# A helical minibinder against a surface loop of a Tox-ART-HYD1 domain

The target was a bacterial Tox-ART-HYD1 domain-containing protein: MGGDTGKQSLYHYTNEKGANGIFDSNQLNPSLKANNPKDVRYGDGQYLSDIAPETKTPAQLAKQFINVPNKYKYTHYVEIDVSGLEVIKGRDGVFVIPNETALDLIGRIVRSGKVGGK

The starting binder was a 74-residue miniprotein: SAELAAEVRRLIEQVKDHPDKADKVPLAIRSMRESMGDPNAPKLDPFNVDGLPADALEELRDFLRELIAEIRAQ

This is the structural model for those sequences.
């Protein structure tokens, strides 16, 4: 996704607690380098993926995102309409909305659920 | 089970002989412990698997077998 294509949704992957927090607040908190320097490689912001939740297991997503399997970290997804937002590609499967504050998701949540397992 | 933990420990020792693959093992263990809310994760030996549940040990075993297969293919 190097530019506008007419389809403007990406996926946020998280655990159950993170998904519940998103629905309780209608906000997505940024990943901040100060809090997580090893995982925040492309600047502070909301980290998203174009990888669909139907195509990978939680362990495969972790392998993609943090280079180790972990079936506990990426168990839930929220599909977010990112129309009108600045989205930067970090690498294959990893995109960032540069931001130091929470992203308002009112009107942006397309769908959500559990990541499928093997 | 005790058998699964022992197998994981044996596989870890095999991977340790190959430093370019071995560094991924502590990252996986730490990541799993942090995801489970383990309050001692930063203080443990990074290769230590004590107390991990069976499903985490199975995931580690499978990961270690993949690393070993990669080592043998080189």
């Amino acid at each position: 996704m190097g530019g506008d294509t007419g389809k403007q949704s990406l996926y946020h992957y998280t655990n159950e607690k993170g998904a519940n927090g998103i629905f309780d607040s209608n906000q997505l908190n940024p990943s901040l380098k100060a809090n997580n320097p090893k995982d925040v490689r492309y600047g502070d912001g909301q980290y998203l993926s174009d990888i669909a939740p139907e195509t990978k297991t939680p362990a495969q997503l972790a392998k993609q995102f943090i280079n180790v399997p972990n079936k506990y970290k990426y168990t839930h997804y929220v599909e977010i309409d990112v129309s009108g937002l600045e989205v930067i590609k970090g690498r294959d499967g990893v995109f960032v909305i540069p931001n130091e504050t929470a992203l308002d998701l009112i009107g942006r949540i397309v769908r959500s659920g559990k990541v499928g397992g093997k | 089970s005790a058998e699964l933990a022992a197998e994981v420990r044996r596989l870890i020792e095999q991977v340790k002989d190959h430093p370019d693959k071995a560094d991924k093992v502590p990252l996986a263990i730490r990541s799993m412990r942090e995801s489970m809310g383990d309050p001692n994760a930063p203080k443990l030996d990074p290769f230590n698997v004590d107390g991990l549940p069976a499903d985490a040990l199975e995931e580690l075993r499978d990961f270690l077998r993949e690393l070993i297969a990669e080592i043998r293919a080189q």

The site centered on the target loop from N67 to K73, beside helical K63 and I66. Binder helix 2 lay against V68, N70 and Y72, while helix 3 met P69 through Y72 and reached K63. All structures and binding effects described here were inferred by computation, not observed in experiments. Each variant was built on, and compared with, the best design so far, called the template. Mutations always refer to the binder.

## Helix 3 and the target's lysines

The first variant combined K24S, E59D and E66R. Binder K24 had grazed target N67 and V68, E59 had packed along P69 to K71 and hydrogen-bonded to the loop backbone, and E66 had formed a salt bridge with target K63. The combination was predicted to be deleterious, and no reliable complex emerged. Arginine may have been repelled by K63, although the mutations were not tested separately.

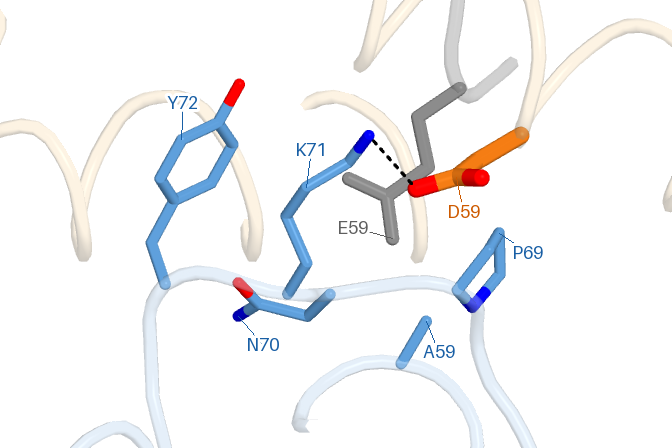
E59D near target A59 and P69 to Y72, with the old side chain gray, the new one orange and target residues blue. In every panel, a dashed line is a polar contact in that particular model; a bond that most other predictions lack is treated as absent in the text.

Next came E3A, P42G and D55S. Only D55 had touched the target, pairing with K71 and hydrogen-bonding to Y72. Predicted affinity rose, and this variant became the template. S55 kept the hydrogen bond but lost the salt bridge, while binder M32 gained packing on target P69 and N70. That packing may have helped, but no single mutation could be credited.

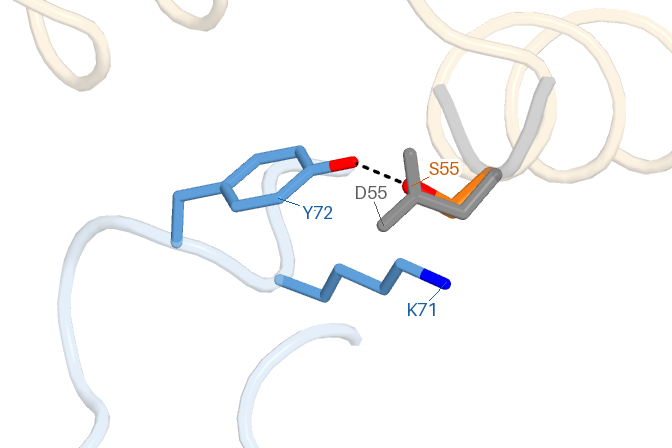
D55S beside target K71 and Y72.

A28Y, E59D and L64I followed. Binder A28 had rested on target V68 and P69, E59 still lay along the loop backbone, and L64 had no lasting contact. The set was predicted to be beneficial and was carried forward. In a shifted pose, Y28 spanned V68, P69 and N70, and D59 formed a salt bridge with K71. Either could have outweighed the packing lost by binder M32 and S35.

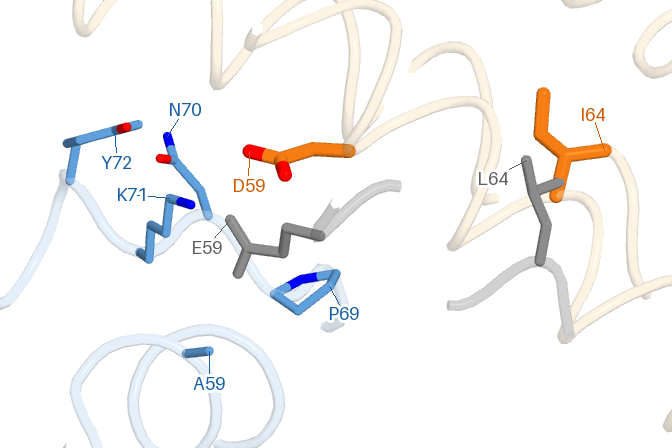
E59D and L64I, shown with target A59 and P69 to Y72.

## Helix 2 and the stretch from V68 to N70

Y28F removed the hydroxyl from the ring covering target V68, P69 and N70. The mutation was predicted to be neutral, so the template kept tyrosine. Phenylalanine packed on the same residues, suggesting that the hydroxyl contributed little.

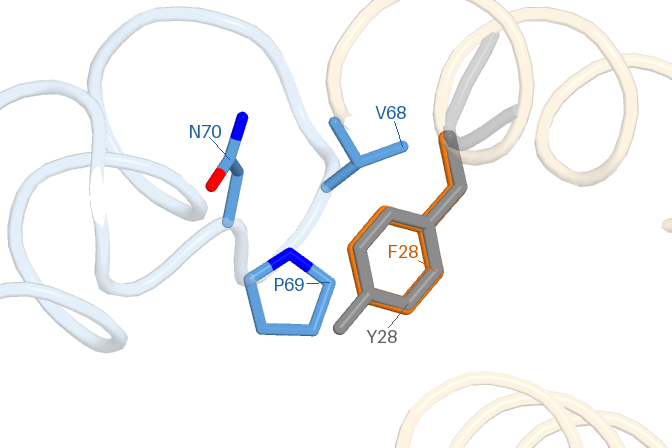
Y28F against target V68, P69 and N70.

S35D replaced a serine that hydrogen-bonded to target N70. Predicted affinity fell. Aspartate kept that bond and added a salt bridge with K73, but the backbone of binder S31 lost its hydrogen bond to N70. The new ion pair apparently did not repay this loss and the cost of drawing a carboxylate out of water.

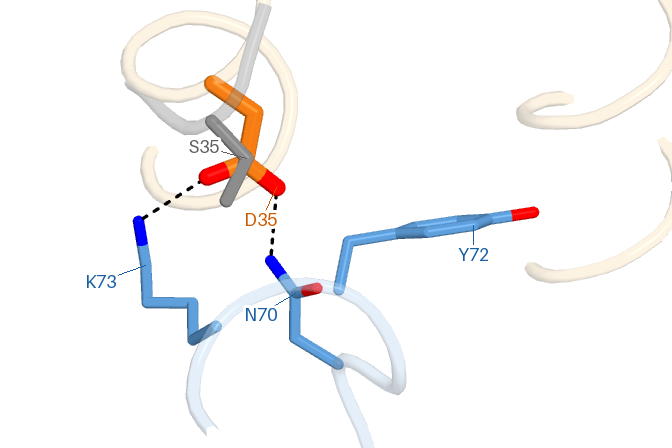
S35D among target N70, Y72 and K73.

Y28A took away the ring over target V68 to N70, and the accompanying D45G altered a loop residue with no persistent target contact. The pair was predicted to be strongly harmful. The pose moved and A28 reached only V68, although binder M32 and S35 recovered some packing. Loss of the broad aromatic surface was the likelier cause, but glycine may also have loosened the binder's loop.

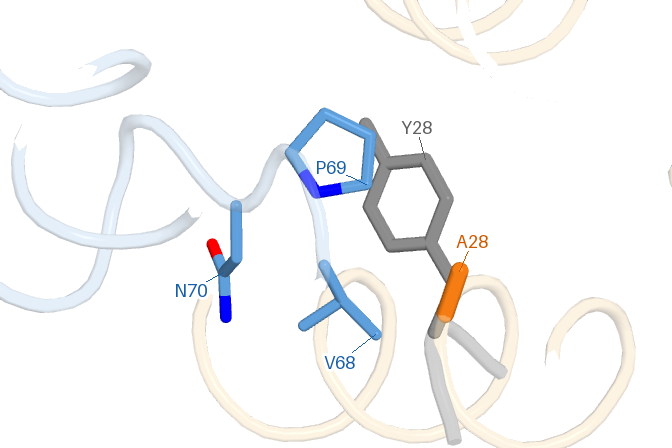
Y28A opposite target V68, P69 and N70.

K24R and F63Y changed a lysine that brushed target N67 and V68 and a phenylalanine that lay on P69. Together they were predicted to be harmless, with no gain, and were not retained. R24 remained peripheral, while Y63 kept the proline contact and hydrogen-bonded to the backbone of N67. An exposed hydrogen bond often merely replaces one to water, which may explain the lack of effect.

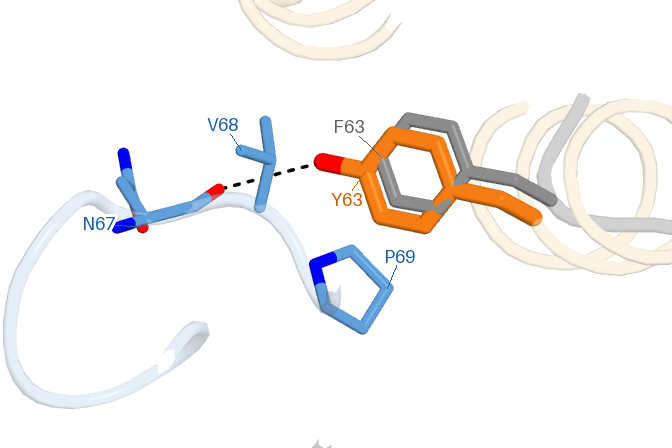
F63Y near target N67, V68 and P69.

Another variant carried K24W, S31E and D59T. Besides the peripheral K24, it replaced S31, which nestled against target N70 with side-chain and backbone hydrogen bonds, and D59, the partner of K71. Predicted affinity fell sharply, and the binder could not be placed with confidence. Glutamate may have been too long for the serine's space, though the bulky tryptophan or the missing charge at 59 could have contributed.

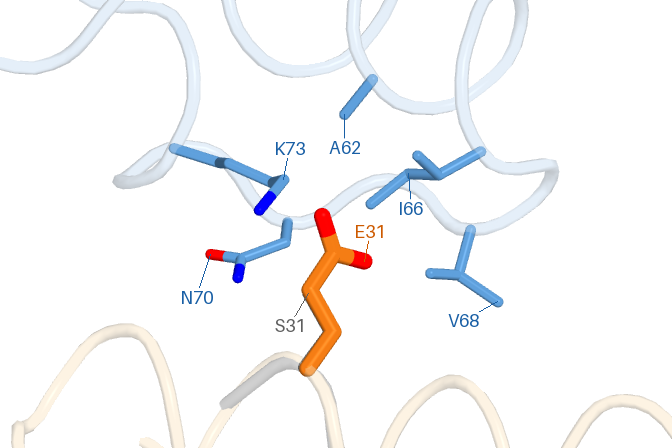
S31E, laid onto the template's pose, with target A62, I66, V68, N70 and K73.

Y28H put a smaller, more polar ring in place of the tyrosine on target V68, P69 and N70. This was predicted to be deleterious. Histidine touched the same residues, and binder M32 and S35 even gained packing, so the contacts did not explain the decline. Since phenylalanine had matched tyrosine, the largely nonpolar patch probably preferred a larger, more hydrophobic ring.

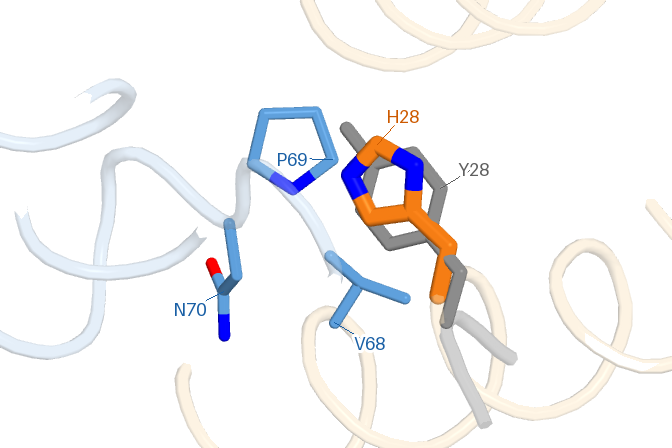
Y28H over target V68, P69 and N70.

Y28A, S35D and N48D were then combined, changing the ring on target V68 to N70, a serine bonded to N70, and a loop asparagine without stable target contacts. The result was predicted to be severely harmful, with no dependable pose. This agreed with the earlier variants containing Y28A or S35D, while the role of N48D remained unknown.

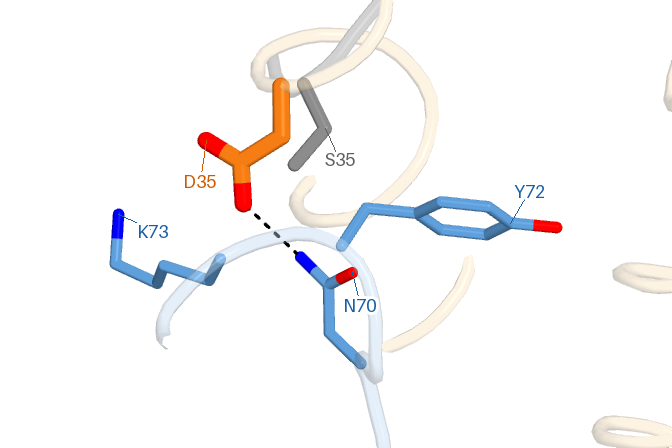
S35D with target N70, Y72 and K73.

S31E, S35H and F63W enlarged both serines bonded to target N70 and the ring resting on P69. A large fall in affinity was predicted. In the rearranged complex, E31 hydrogen-bonded to N70 and paired with K73, H35 packed on Y72, and W63 covered V68 and P69. However, the bonds to N70 from the backbone of residue 31 and from residue 35 disappeared, and binder Y28 left P69. The larger side chains probably disrupted the close fit around N70.

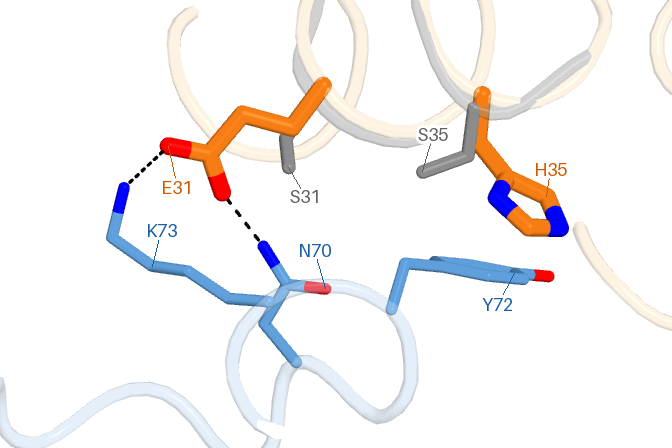
S31E and S35H near target N70, Y72 and K73, with the old binder laid onto the new pose.

## The flanks of the loop, from I66 to Y72

K24Q was paired with F63Y, again changing the light contact with target N67 and V68 and the ring on P69. The effect was predicted to be neutral, and the template stayed. Q24 hydrogen-bonded to the backbone of N67, Y63 remained on P69, and binder S35 and S55 picked up contacts with Y72. Once more, added polar contacts at the rim seemed to be worth little.

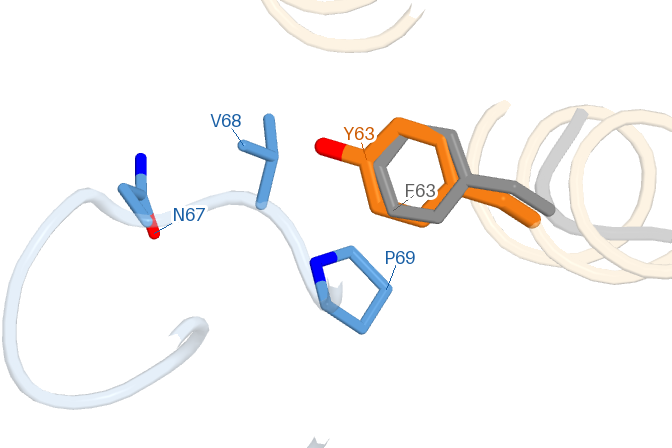
F63Y beside target N67, V68 and P69.

S55D restored the starting aspartate where serine, in the current template, made no consistent target contact. This mutation was predicted to be helpful and was kept. D55 formed a salt bridge with target K71 and a hydrogen bond to Y72, while binder M32, S35 and M36 all gained packing on Y72. The carboxylate probably held this end of the loop against helix 2. The earlier gain with D55S may therefore have come from its companion mutations, or depended on the earlier pose.

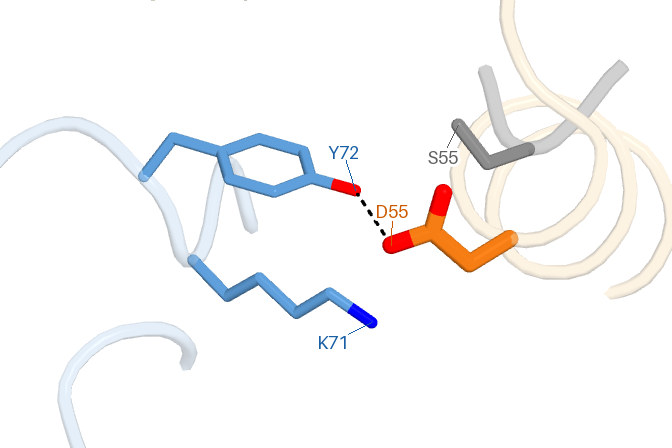
S55D next to target K71 and Y72.

L27H and D59P replaced a leucine packed on target V68 and an aspartate paired with K71. Predicted affinity rose, making this the new template. H27 kept the V68 contact and added a hydrogen bond to the backbone of I66. P59 made no lasting contact, but D55 still paired with K71 and now also bonded to it through its own backbone. Histidine's ability to both pack and hydrogen-bond may have helped, as may a local reshaping of helix 3 by proline; their shares were not separated.

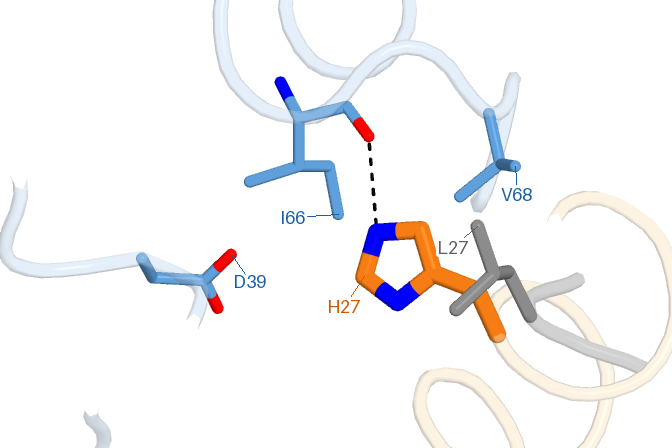
L27H with target D39, I66 and V68.

## The surfaces facing N70 and Y72

Y28R, S31Y and A56R altered the ring on target V68 to N70, the serine set against N70, and an alanine that packed on Y72 and hydrogen-bonded to it through the backbone. They were predicted to be highly deleterious, and no credible complex was obtained. Large side chains at 31 and 56 probably crowded the loop, while arginine at 28 placed a charge on a mostly nonpolar patch.

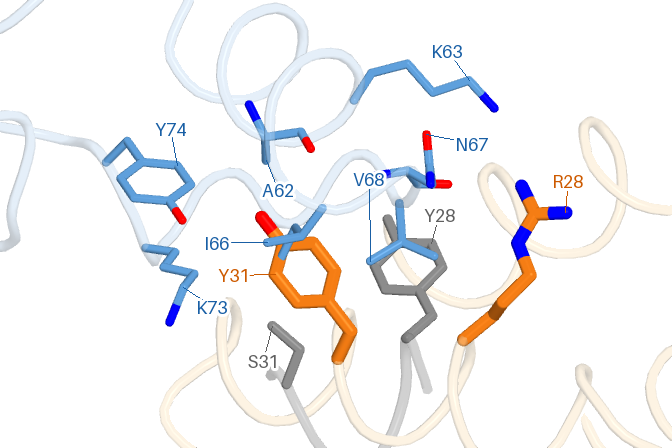
S31Y and Y28R, laid onto the template's pose, with target A62, K63, I66, N67, V68, K73 and Y74.

S35P, M36A and D55W changed residues that all touched target Y72, with S35 also bonded to N70 and D55 to K71. Predicted affinity dropped steeply, leaving the pose uncertain. Each mutation offered a plausible cause: proline could distort helix 2, alanine removed packing surface, and tryptophan could not form the salt bridge.

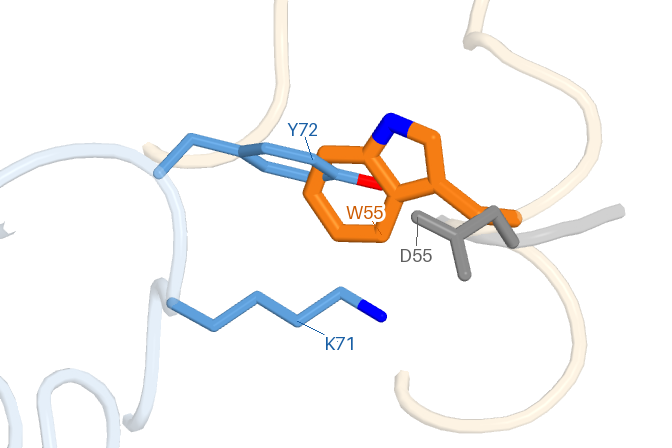
D55W, laid onto the template's pose, beside target K71 and Y72.

M32N alone replaced the methionine packed against target N70 and Y72. It was predicted to be very harmful, and no well-defined binding mode remained. A short, polar amide probably could not supply the flexible hydrophobic surface on which the target's tyrosine had rested.

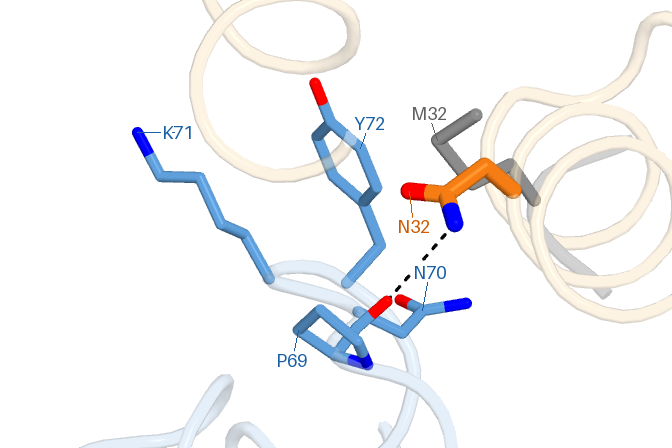
M32N facing target P69 to Y72.

H27N, Y28M and S35Y changed the histidine on target I66 and V68, the ring on V68 to N70, and the serine touching N70 and Y72. Affinity was predicted to fall greatly, without a trustworthy pose. Loss of the rings at 27 and 28, crowding at 35, or both could have been responsible.

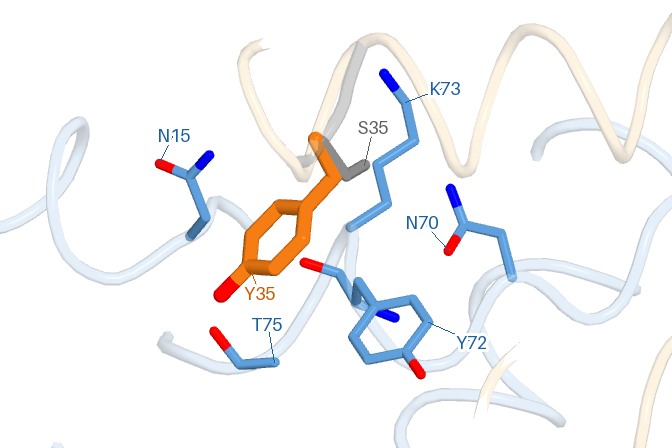
S35Y, laid onto the template's pose, with target N15, N70, Y72, K73 and T75.

## What the target asks of a binder

The best design was the template established by L27H and D59P: SAALAAEVRRLIEQVKDHPDKADKVPHYIRSMRESMGDPNAGKLDPFNVDGLPADALEPLRDFIRELIAEIRAQ

It differed from the start by E3A, L27H, A28Y, P42G, E59P and L64I. Its interface was modelled with confidence, and its predicted affinity was far higher than that of the starting binder.

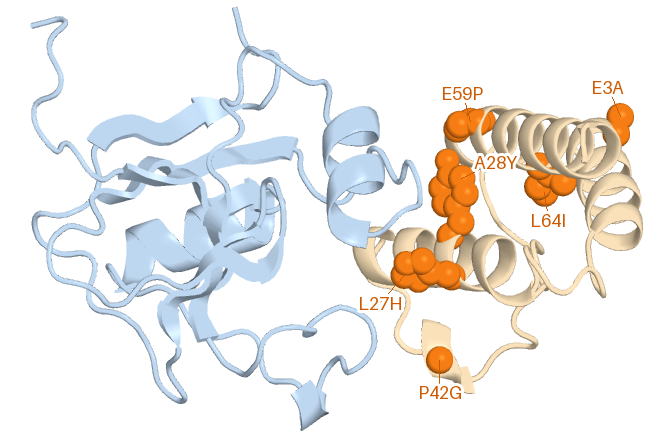
The final complex, with the target pale blue, the binder pale orange and side chains that differ from the start as orange spheres.

The predictions favored tyrosine or phenylalanine at binder position 28, covering target V68 to N70, and small serines at 31 and 35, hydrogen-bonded to N70. Target Y72 was best accommodated by hydrophobic M32, alongside M36 and A56, and by an aspartate at 55 that also paired with K71. At the edge, binder F63 or Y63 covered P69, and H27 reached the backbone of I66. The evidence was clearest at 28, 32, 35 and 55, where mutations were tested singly.

The predictions disfavored alanine or histidine at 28, a short polar residue at 32, and combinations that put bulk or charge at 31 and 35. Neither variant that gained a salt bridge to target K73 was predicted to benefit, so a close fit around N70 and Y72 appeared more valuable than additional charge pairs.